Scientist: An aspartate tucked between two cysteines marks one end of the site, which spans a helix and the neighbouring strand. The target is a heavy-metal-associated domain-containing protein from a Chloroflexota bacterium, possibly just one domain of it.

The target sequence is: MATEITLEVPAVHCDSCVKTITRTLQALPTVVIADADPLTKLVRLEFEESAVSIGDIREALDEVGFSAED

The starting nanobody is: DVQLVESGGGLVQAGGSLRVSCAASGRTSSIYTHGWFRQAPGKEREFVAAINSVYDRTYYADSVKGRFTISRDSAKNTVYLQMNSLKPEDTAVYYCAASDISLLSYYDRPSMYDYWGQGTQVTVSS

Structure prediction before any mutation:
Amino acid sequence: MATEITLEVPAVHCDSCVKTITRTLQALPTVVIADADPLTKLVRLEFEESAVSIGDIREALDEVGFSAED
Amino acid sequence: DVQLVESGGGLVQAGGSLRVSCAASGRTSSIYTHGWFRQAPGKEREFVAAINSVYDRTYYADSVKGRFTISRDSAKNTVYLQMNSLKPEDTAVYYCAASDISLLSYYDRPSMYDYWGQGTQVTVSS
């Protein structure tokens, strides 16, 4: 069963940011980016909690400089 | 890397049909989204259609919705654009595009696609 969440990622400001975030997260098991909006700084995604944790997602974003706020 | 080659363009009468193809080669296993764009002389490149291979979802520009159909043959690494009820305003060079990103939004932005073909001319006569 897929979990949908929305993260606030302040560093997102252009299409290049969206591409980096999407490429980074789609490398994780089951993660799919549903939307990433440079204007609102919101990233909406889906994942299977049995395969990947929100912590793994946040860590992957941290590694590429697109940390999500709490 | 990924290379895209379009084919199937040509001259067709208004009201007619035409299918253009986009054959992909190279590291095609990482391609998640394919798109078709077109550019008429003196105009900016515009979105036509896209297909997300992860979810088998298709998207169309309003101007072609109901007339054009995008489809994919994964065994051949080929994407097709079936164009029916063609109008003179559909005249353009049609470009195939591909992205290693699974796009559920922003699929209508050329900047989201990393790989592009050389284009194939479609001319619709009155």

Colleague: Both chains are numbered sequentially, without an antibody scheme. All structures and binding outcomes here are computed, not measured.

Scientist: The first mutation is Y106R, in the binder's CDR3. The starting design has no reliable pose, so Tyr106 has no assignable contacts. Is predicted affinity left intact?

Colleague: It actually increases, and this design becomes the parent sequence. Arg106 forms a salt bridge with the target's Asp15 and rests against Pro38. A positive charge probably helps anchor the loop near this acidic patch.

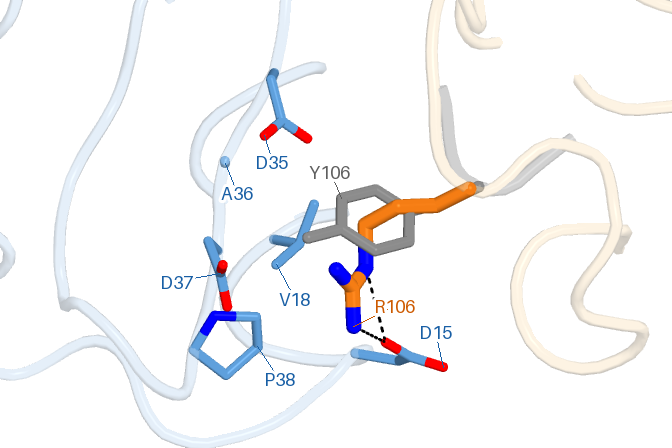
Y106R near target Asp15, Asp35, Asp37 and Pro38, with the old side chain gray, the new one orange and target residues blue. Throughout, dashed lines are the polar contacts of just the one model drawn; the description keeps to bonds found in a majority of the models.

Scientist: Ser102, also in CDR3, hydrogen bonds through its backbone to the target's Gln26. Is S102F an upgrade?

Colleague: No, it's a predicted downgrade. Phe102 keeps that bond and leans on Gln26, while the target's Val32 gains contact with binder Leu104 and loses it with Tyr55. The bulky ring may shift how the loops sit.

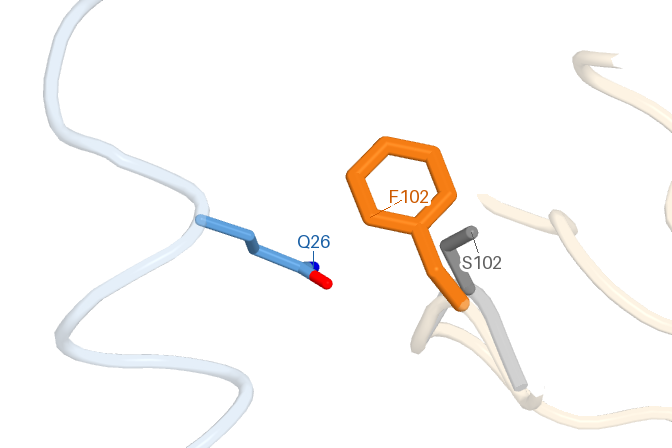
S102F beside target Gln26.

Scientist: The binder's Leu104 only grazes Val32, Ile33 and Ala34 on the target strand. What does L104V do to affinity?

Colleague: It lowers it in the prediction, although Val104 settles against Ala34. The contacts don't explain the loss.

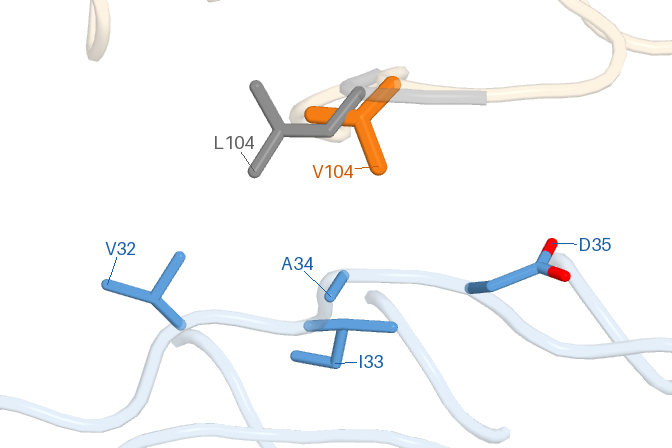
L104V beside target Val32, Ile33, Ala34 and Asp35.

Scientist: Back to Arg106, with its contacts to target Asp15 and Pro38. Does R106V preserve affinity?

Colleague: No, predicted affinity drops, and the pose becomes uncertain. Valine, like the original tyrosine, is uncharged, which suggests that this position needs a positive side chain.

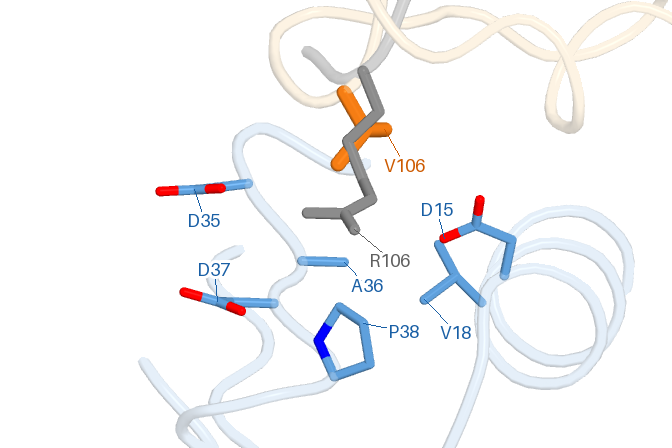
R106V near target Asp15, Asp35, Asp37 and Pro38.

Scientist: The binder's Asp114, late in CDR3, forms salt bridges with Lys19 and Arg23 on the target helix. Does D114W improve on the parent sequence?

Colleague: No, it's a large predicted downgrade, with no dependable pose. Tryptophan removes the charge that pairs with both basic residues and adds considerable bulk; either could unsettle the interface.

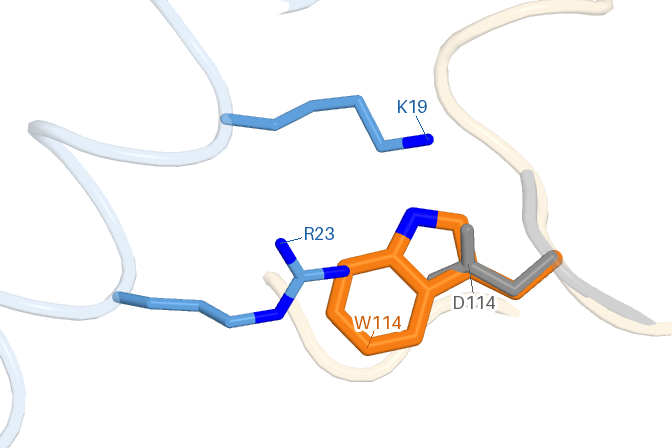
D114W laid onto the earlier design's pose, beside target Lys19 and Arg23.

Scientist: Nearby, binder Met112 lies against the helix at Asp15, Val18 and Lys19. How does M112L affect affinity?

Colleague: It raises predicted affinity and is carried forward. Leu112 touches the same three residues, and its less flexible hydrophobic side chain may fit better against Val18 and the carbon stem of Lys19. Binder Arg106 also leaves Asp15 and Pro38 to pair with Asp35 and contact Asp37, so the benefit may not be purely local.

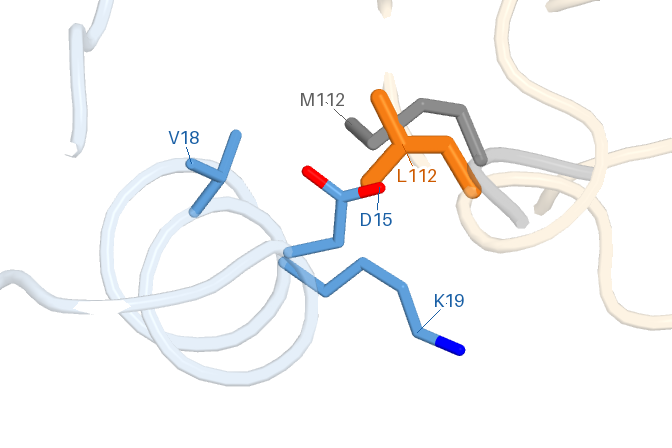
M112L beside target Asp15, Val18 and Lys19.

Scientist: Y32M/L112D changes that leucine along with the binder's Tyr32, in CDR1, which rests on target Gln26. Does affinity survive?

Colleague: No, it is predicted to fall steeply, and no reliable pose remains. An aspartate beside the target's greasy Val18 and acidic Asp15 is a plausible cause, but the two mutations can't be separated here.

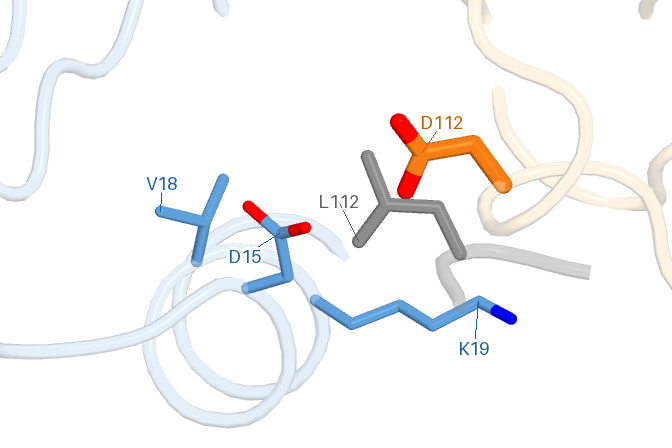
L112D, one of the two mutations, beside target Asp15, Val18 and Lys19.

Scientist: Val54, in the binder's CDR2, has no consistent contact with the target. Is V54R an upgrade?

Colleague: Yes, a predicted upgrade, and it joins the parent sequence. Arg54 hydrogen bonds to the backbone of target Gln26, though binder Ser111 loses its backbone bond to Lys19. Arginine's length probably lets it reach the end of the helix, which valine cannot.

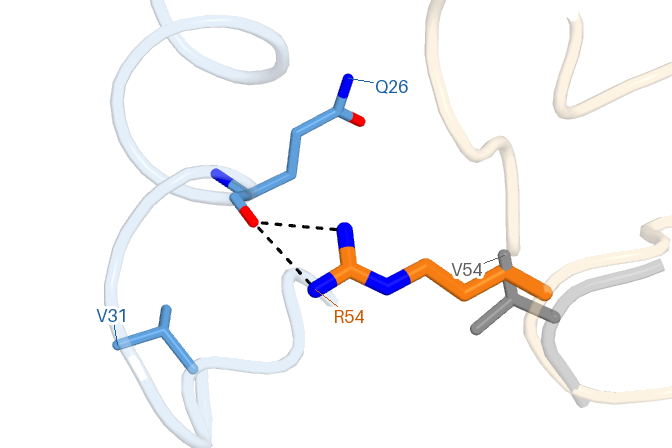
V54R near target Gln26 and Val31.

Scientist: The binder's Asp100, in CDR3, has a salt bridge with target Arg23 and a backbone hydrogen bond to Gln26. What does D100E do?

Colleague: Nothing meaningful; predicted affinity holds steady, and the parent sequence keeps aspartate. Glu100 retains the backbone bond but loses the salt bridge, so that pairing seems dispensable, at least while an acid remains here.

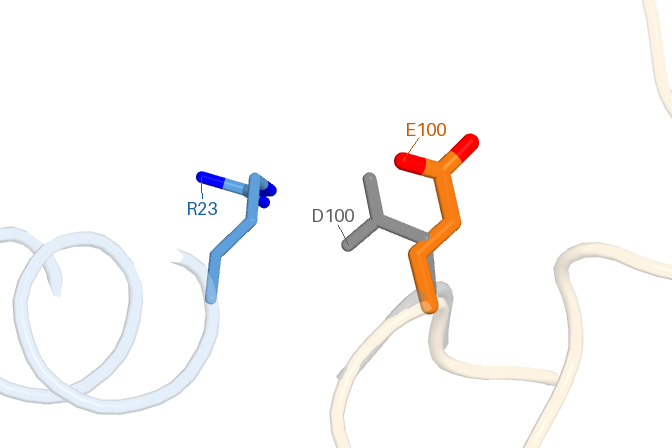
D100E beside target Arg23.

Scientist: Next is R106K/L112A. Arg106 now pairs with target Asp35 and Asp37 and bonds to the Ala36 backbone, while Leu112 covers Asp15, Val18 and Lys19. Is affinity left intact?

Colleague: No, predicted affinity drops sharply. Lys106 holds Asp35 and Ala36 but misses Asp37, and Ala112 merely brushes Lys19. Small gains elsewhere don't compensate. Alanine may be too short to cover the helix, though either mutation could contribute.

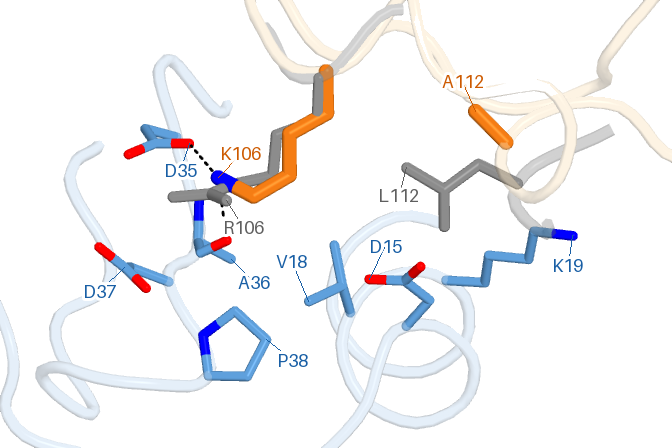
R106K/L112A near target Asp15, Val18, Lys19, Asp35, Ala36, Asp37 and Pro38.

Scientist: The binder's Ser105 sits against the target strand, hydrogen bonding to Asp35 and the Ala34 backbone. Is S105I a step up?

Colleague: No, it's a big step down in the prediction. Ile105 still touches Asp35, but both hydrogen bonds disappear. Isoleucine has no hydroxyl and probably crowds a polar spot suited to a small side chain.

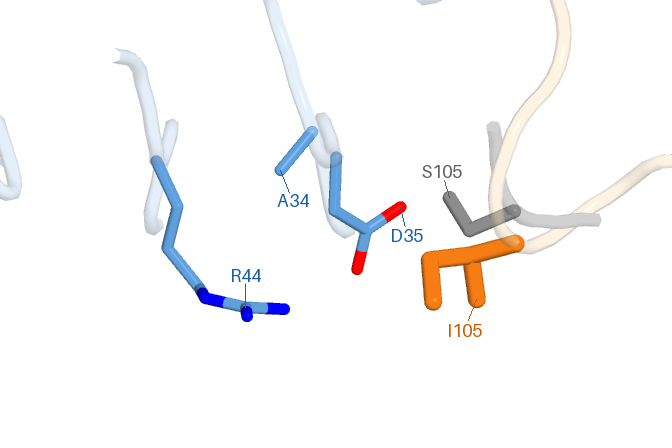
S105I near target Ala34, Asp35 and Arg44.

Scientist: In I101L/R106K, the binder's Ile101 starts out against Lys19, Thr22 and Arg23 of the helix, and Arg106 against Asp35, Ala36 and Asp37. What happens to affinity?

Colleague: It rises in the prediction, and both mutations enter the parent sequence. Each new residue keeps its predecessor's contacts, including both salt bridges. Three further contacts appear: binder Asp100 nestles against Arg23, Ser102 adds a hydrogen bond to Gln26, and Leu103 meets Ile33. CDR3 may be seating more snugly, but neither mutation can take the credit alone. Since lysine is workable here, L112A looks the likelier cause of the earlier pair's loss.

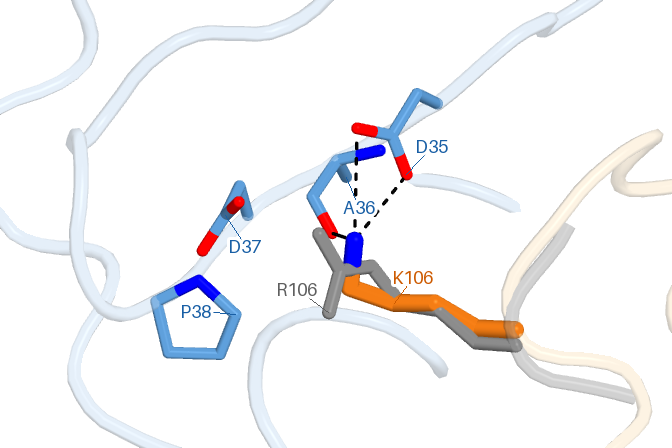
R106K, one of the two mutations, beside target Asp35, Ala36, Asp37 and Pro38.

Scientist: In this parent sequence, Arg54 only skims the target's Gln26. Does R54Y leave affinity intact?

Colleague: No, predicted affinity drops. Tyr54 finds no lasting contact, and binder Ser105 loses a backbone hydrogen bond with Ala34. Arginine may help through its charge or reach, since neither valine nor tyrosine engages the target, but so light a contact leaves that uncertain.

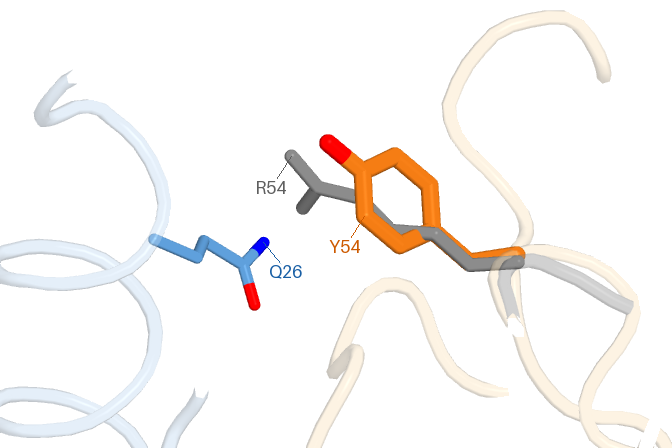
R54Y near target Gln26.

Scientist: Leu112 still lies on target Asp15, Val18 and Lys19. Is L112K an upgrade?

Colleague: No, it's a predicted downgrade. Lys112 hardly reaches Lys19. Binder Lys106 trades Asp37 for contact with Val18, and binder Arg109 loses its salt bridge to Asp15. With designs carrying either charge or alanine here all faring worse, this spot seems to want a sizeable hydrophobic side chain.

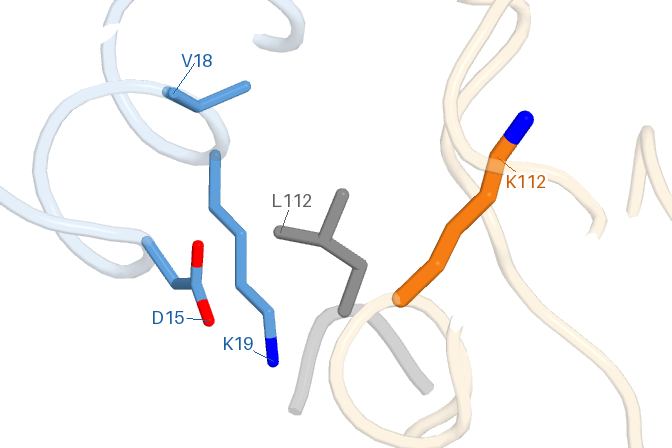
L112K beside target Asp15, Val18 and Lys19.

Scientist: Ser105 bonds to target Asp35 and twice to the Ala34 backbone, once through its own backbone. What does S105H do to affinity?

Colleague: It greatly lowers predicted affinity. His105 touches Asp35 but makes none of those bonds, and the three contacts gained with I101L/R106K vanish. Histidine is polar, so polarity alone seems insufficient; serine's small size probably lets the two backbones approach.

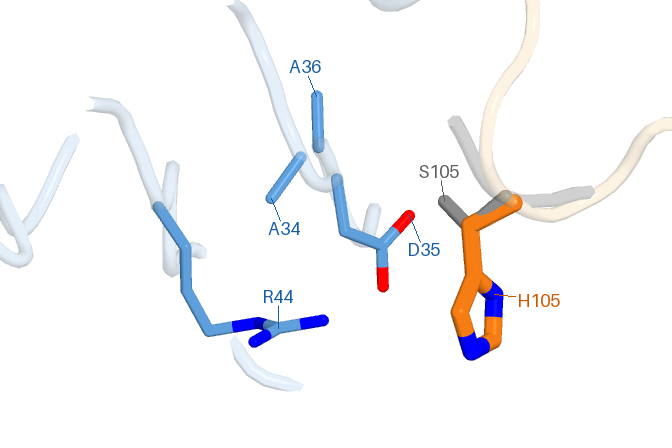
S105H near target Ala34, Asp35, Ala36 and Arg44.

Scientist: Leu104 now rests on target Val32 and Ala34, with a backbone-to-backbone hydrogen bond to Ile33. Does affinity hold with L104Y?

Colleague: No, the predicted drop is large. Tyr104 keeps both packing partners but loses the backbone bond, and the same three contacts elsewhere disappear. The ring may push the loop off the strand. Valine also fares worse, so leucine's size and shape seem to suit this patch.

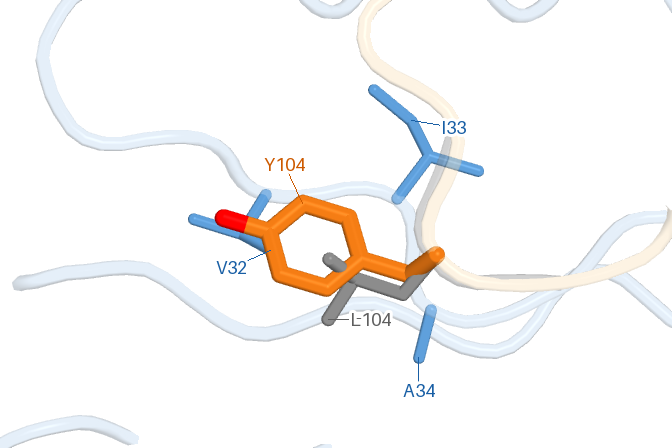
L104Y beside target Val32, Ile33 and Ala34.

Scientist: Asp114 still bridges the target's Lys19 and Arg23. Is D114Q an improvement?

Colleague: No, it's a predicted downgrade, though milder than tryptophan's. Gln114 only grazes the pair, and binder residues 100, 102 and 103 again lose their added contacts. Glutamine is polar and much smaller than tryptophan, which points to the negative charge itself mattering.

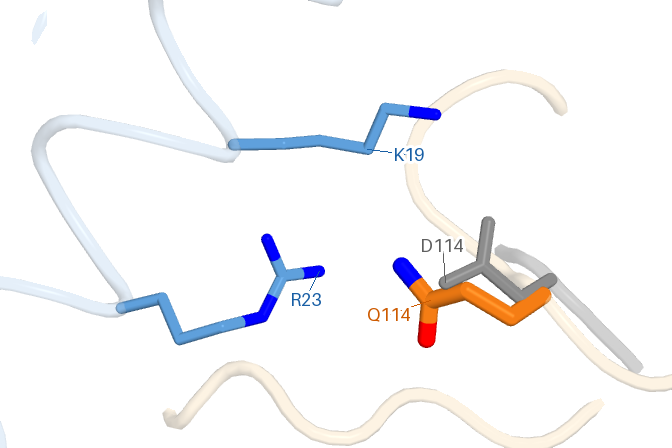
D114Q beside target Lys19 and Arg23.

Scientist: The binder's Tyr55, in CDR2, leans on target Val32. What does Y55R do to affinity?

Colleague: It lowers it in the prediction. Arg55 still touches Val32 and binder Lys106 gains contact with Ala36, but those three CDR3 contacts are lost once more. An aromatic ring probably covers the hydrophobic valine better than a flexible, charged chain.

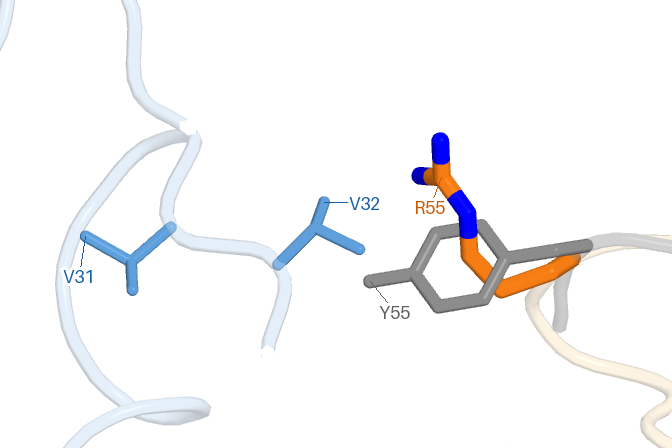
Y55R near target Val31 and Val32.

Scientist: Which design comes out best overall?

Colleague: The one reached with I101L/R106K. Relative to the start it carries V54R/I101L/Y106K/M112L, is predicted to bind far better, and has a confidently modelled interface.

Its sequence is: DVQLVESGGGLVQAGGSLRVSCAASGRTSSIYTHGWFRQAPGKEREFVAAINSRYDRTYYADSVKGRFTISRDSAKNTVYLQMNSLKPEDTAVYYCAASDLSLLSKYDRPSLYDYWGQGTQVTVSS

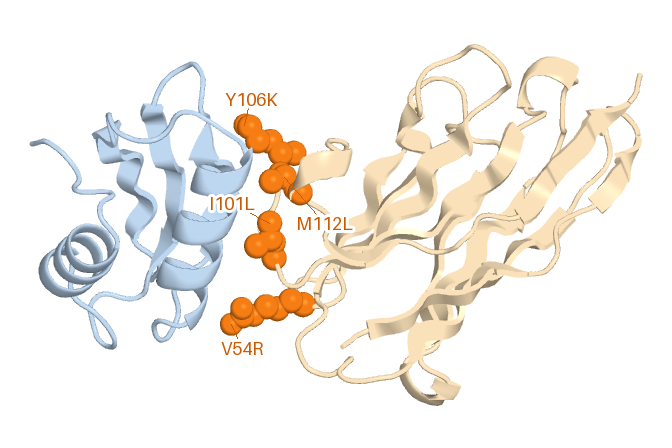
The whole final complex, with the target pale blue, the binder pale orange and side chains that differ from the start as orange spheres.

Scientist: So what does this target want from a binder?

Colleague: The predictions favor a CDR3 that spans helix and strand. On the helix, they favor leucine at binder position 112 over Val18, an aliphatic residue at 101 against Lys19, Thr22 and Arg23, and aspartate at 114 to pair with Lys19 and Arg23. Binder Arg109 and Ser111 engage Asp15, and position 100 accepts either acid.

Along the strand, they favor leucine at 104 and a small serine at 105, with backbone bonds to target Ile33 and Ala34, followed by a positive residue at 106 for Asp35 and Asp37. In CDR2, they prefer arginine at 54 and tyrosine at 55.

They argue against aromatic rings at 102 and 104, valine at 104, larger residues at 105, neutral ones at 106 or 114, and a charged or tiny side chain at 112.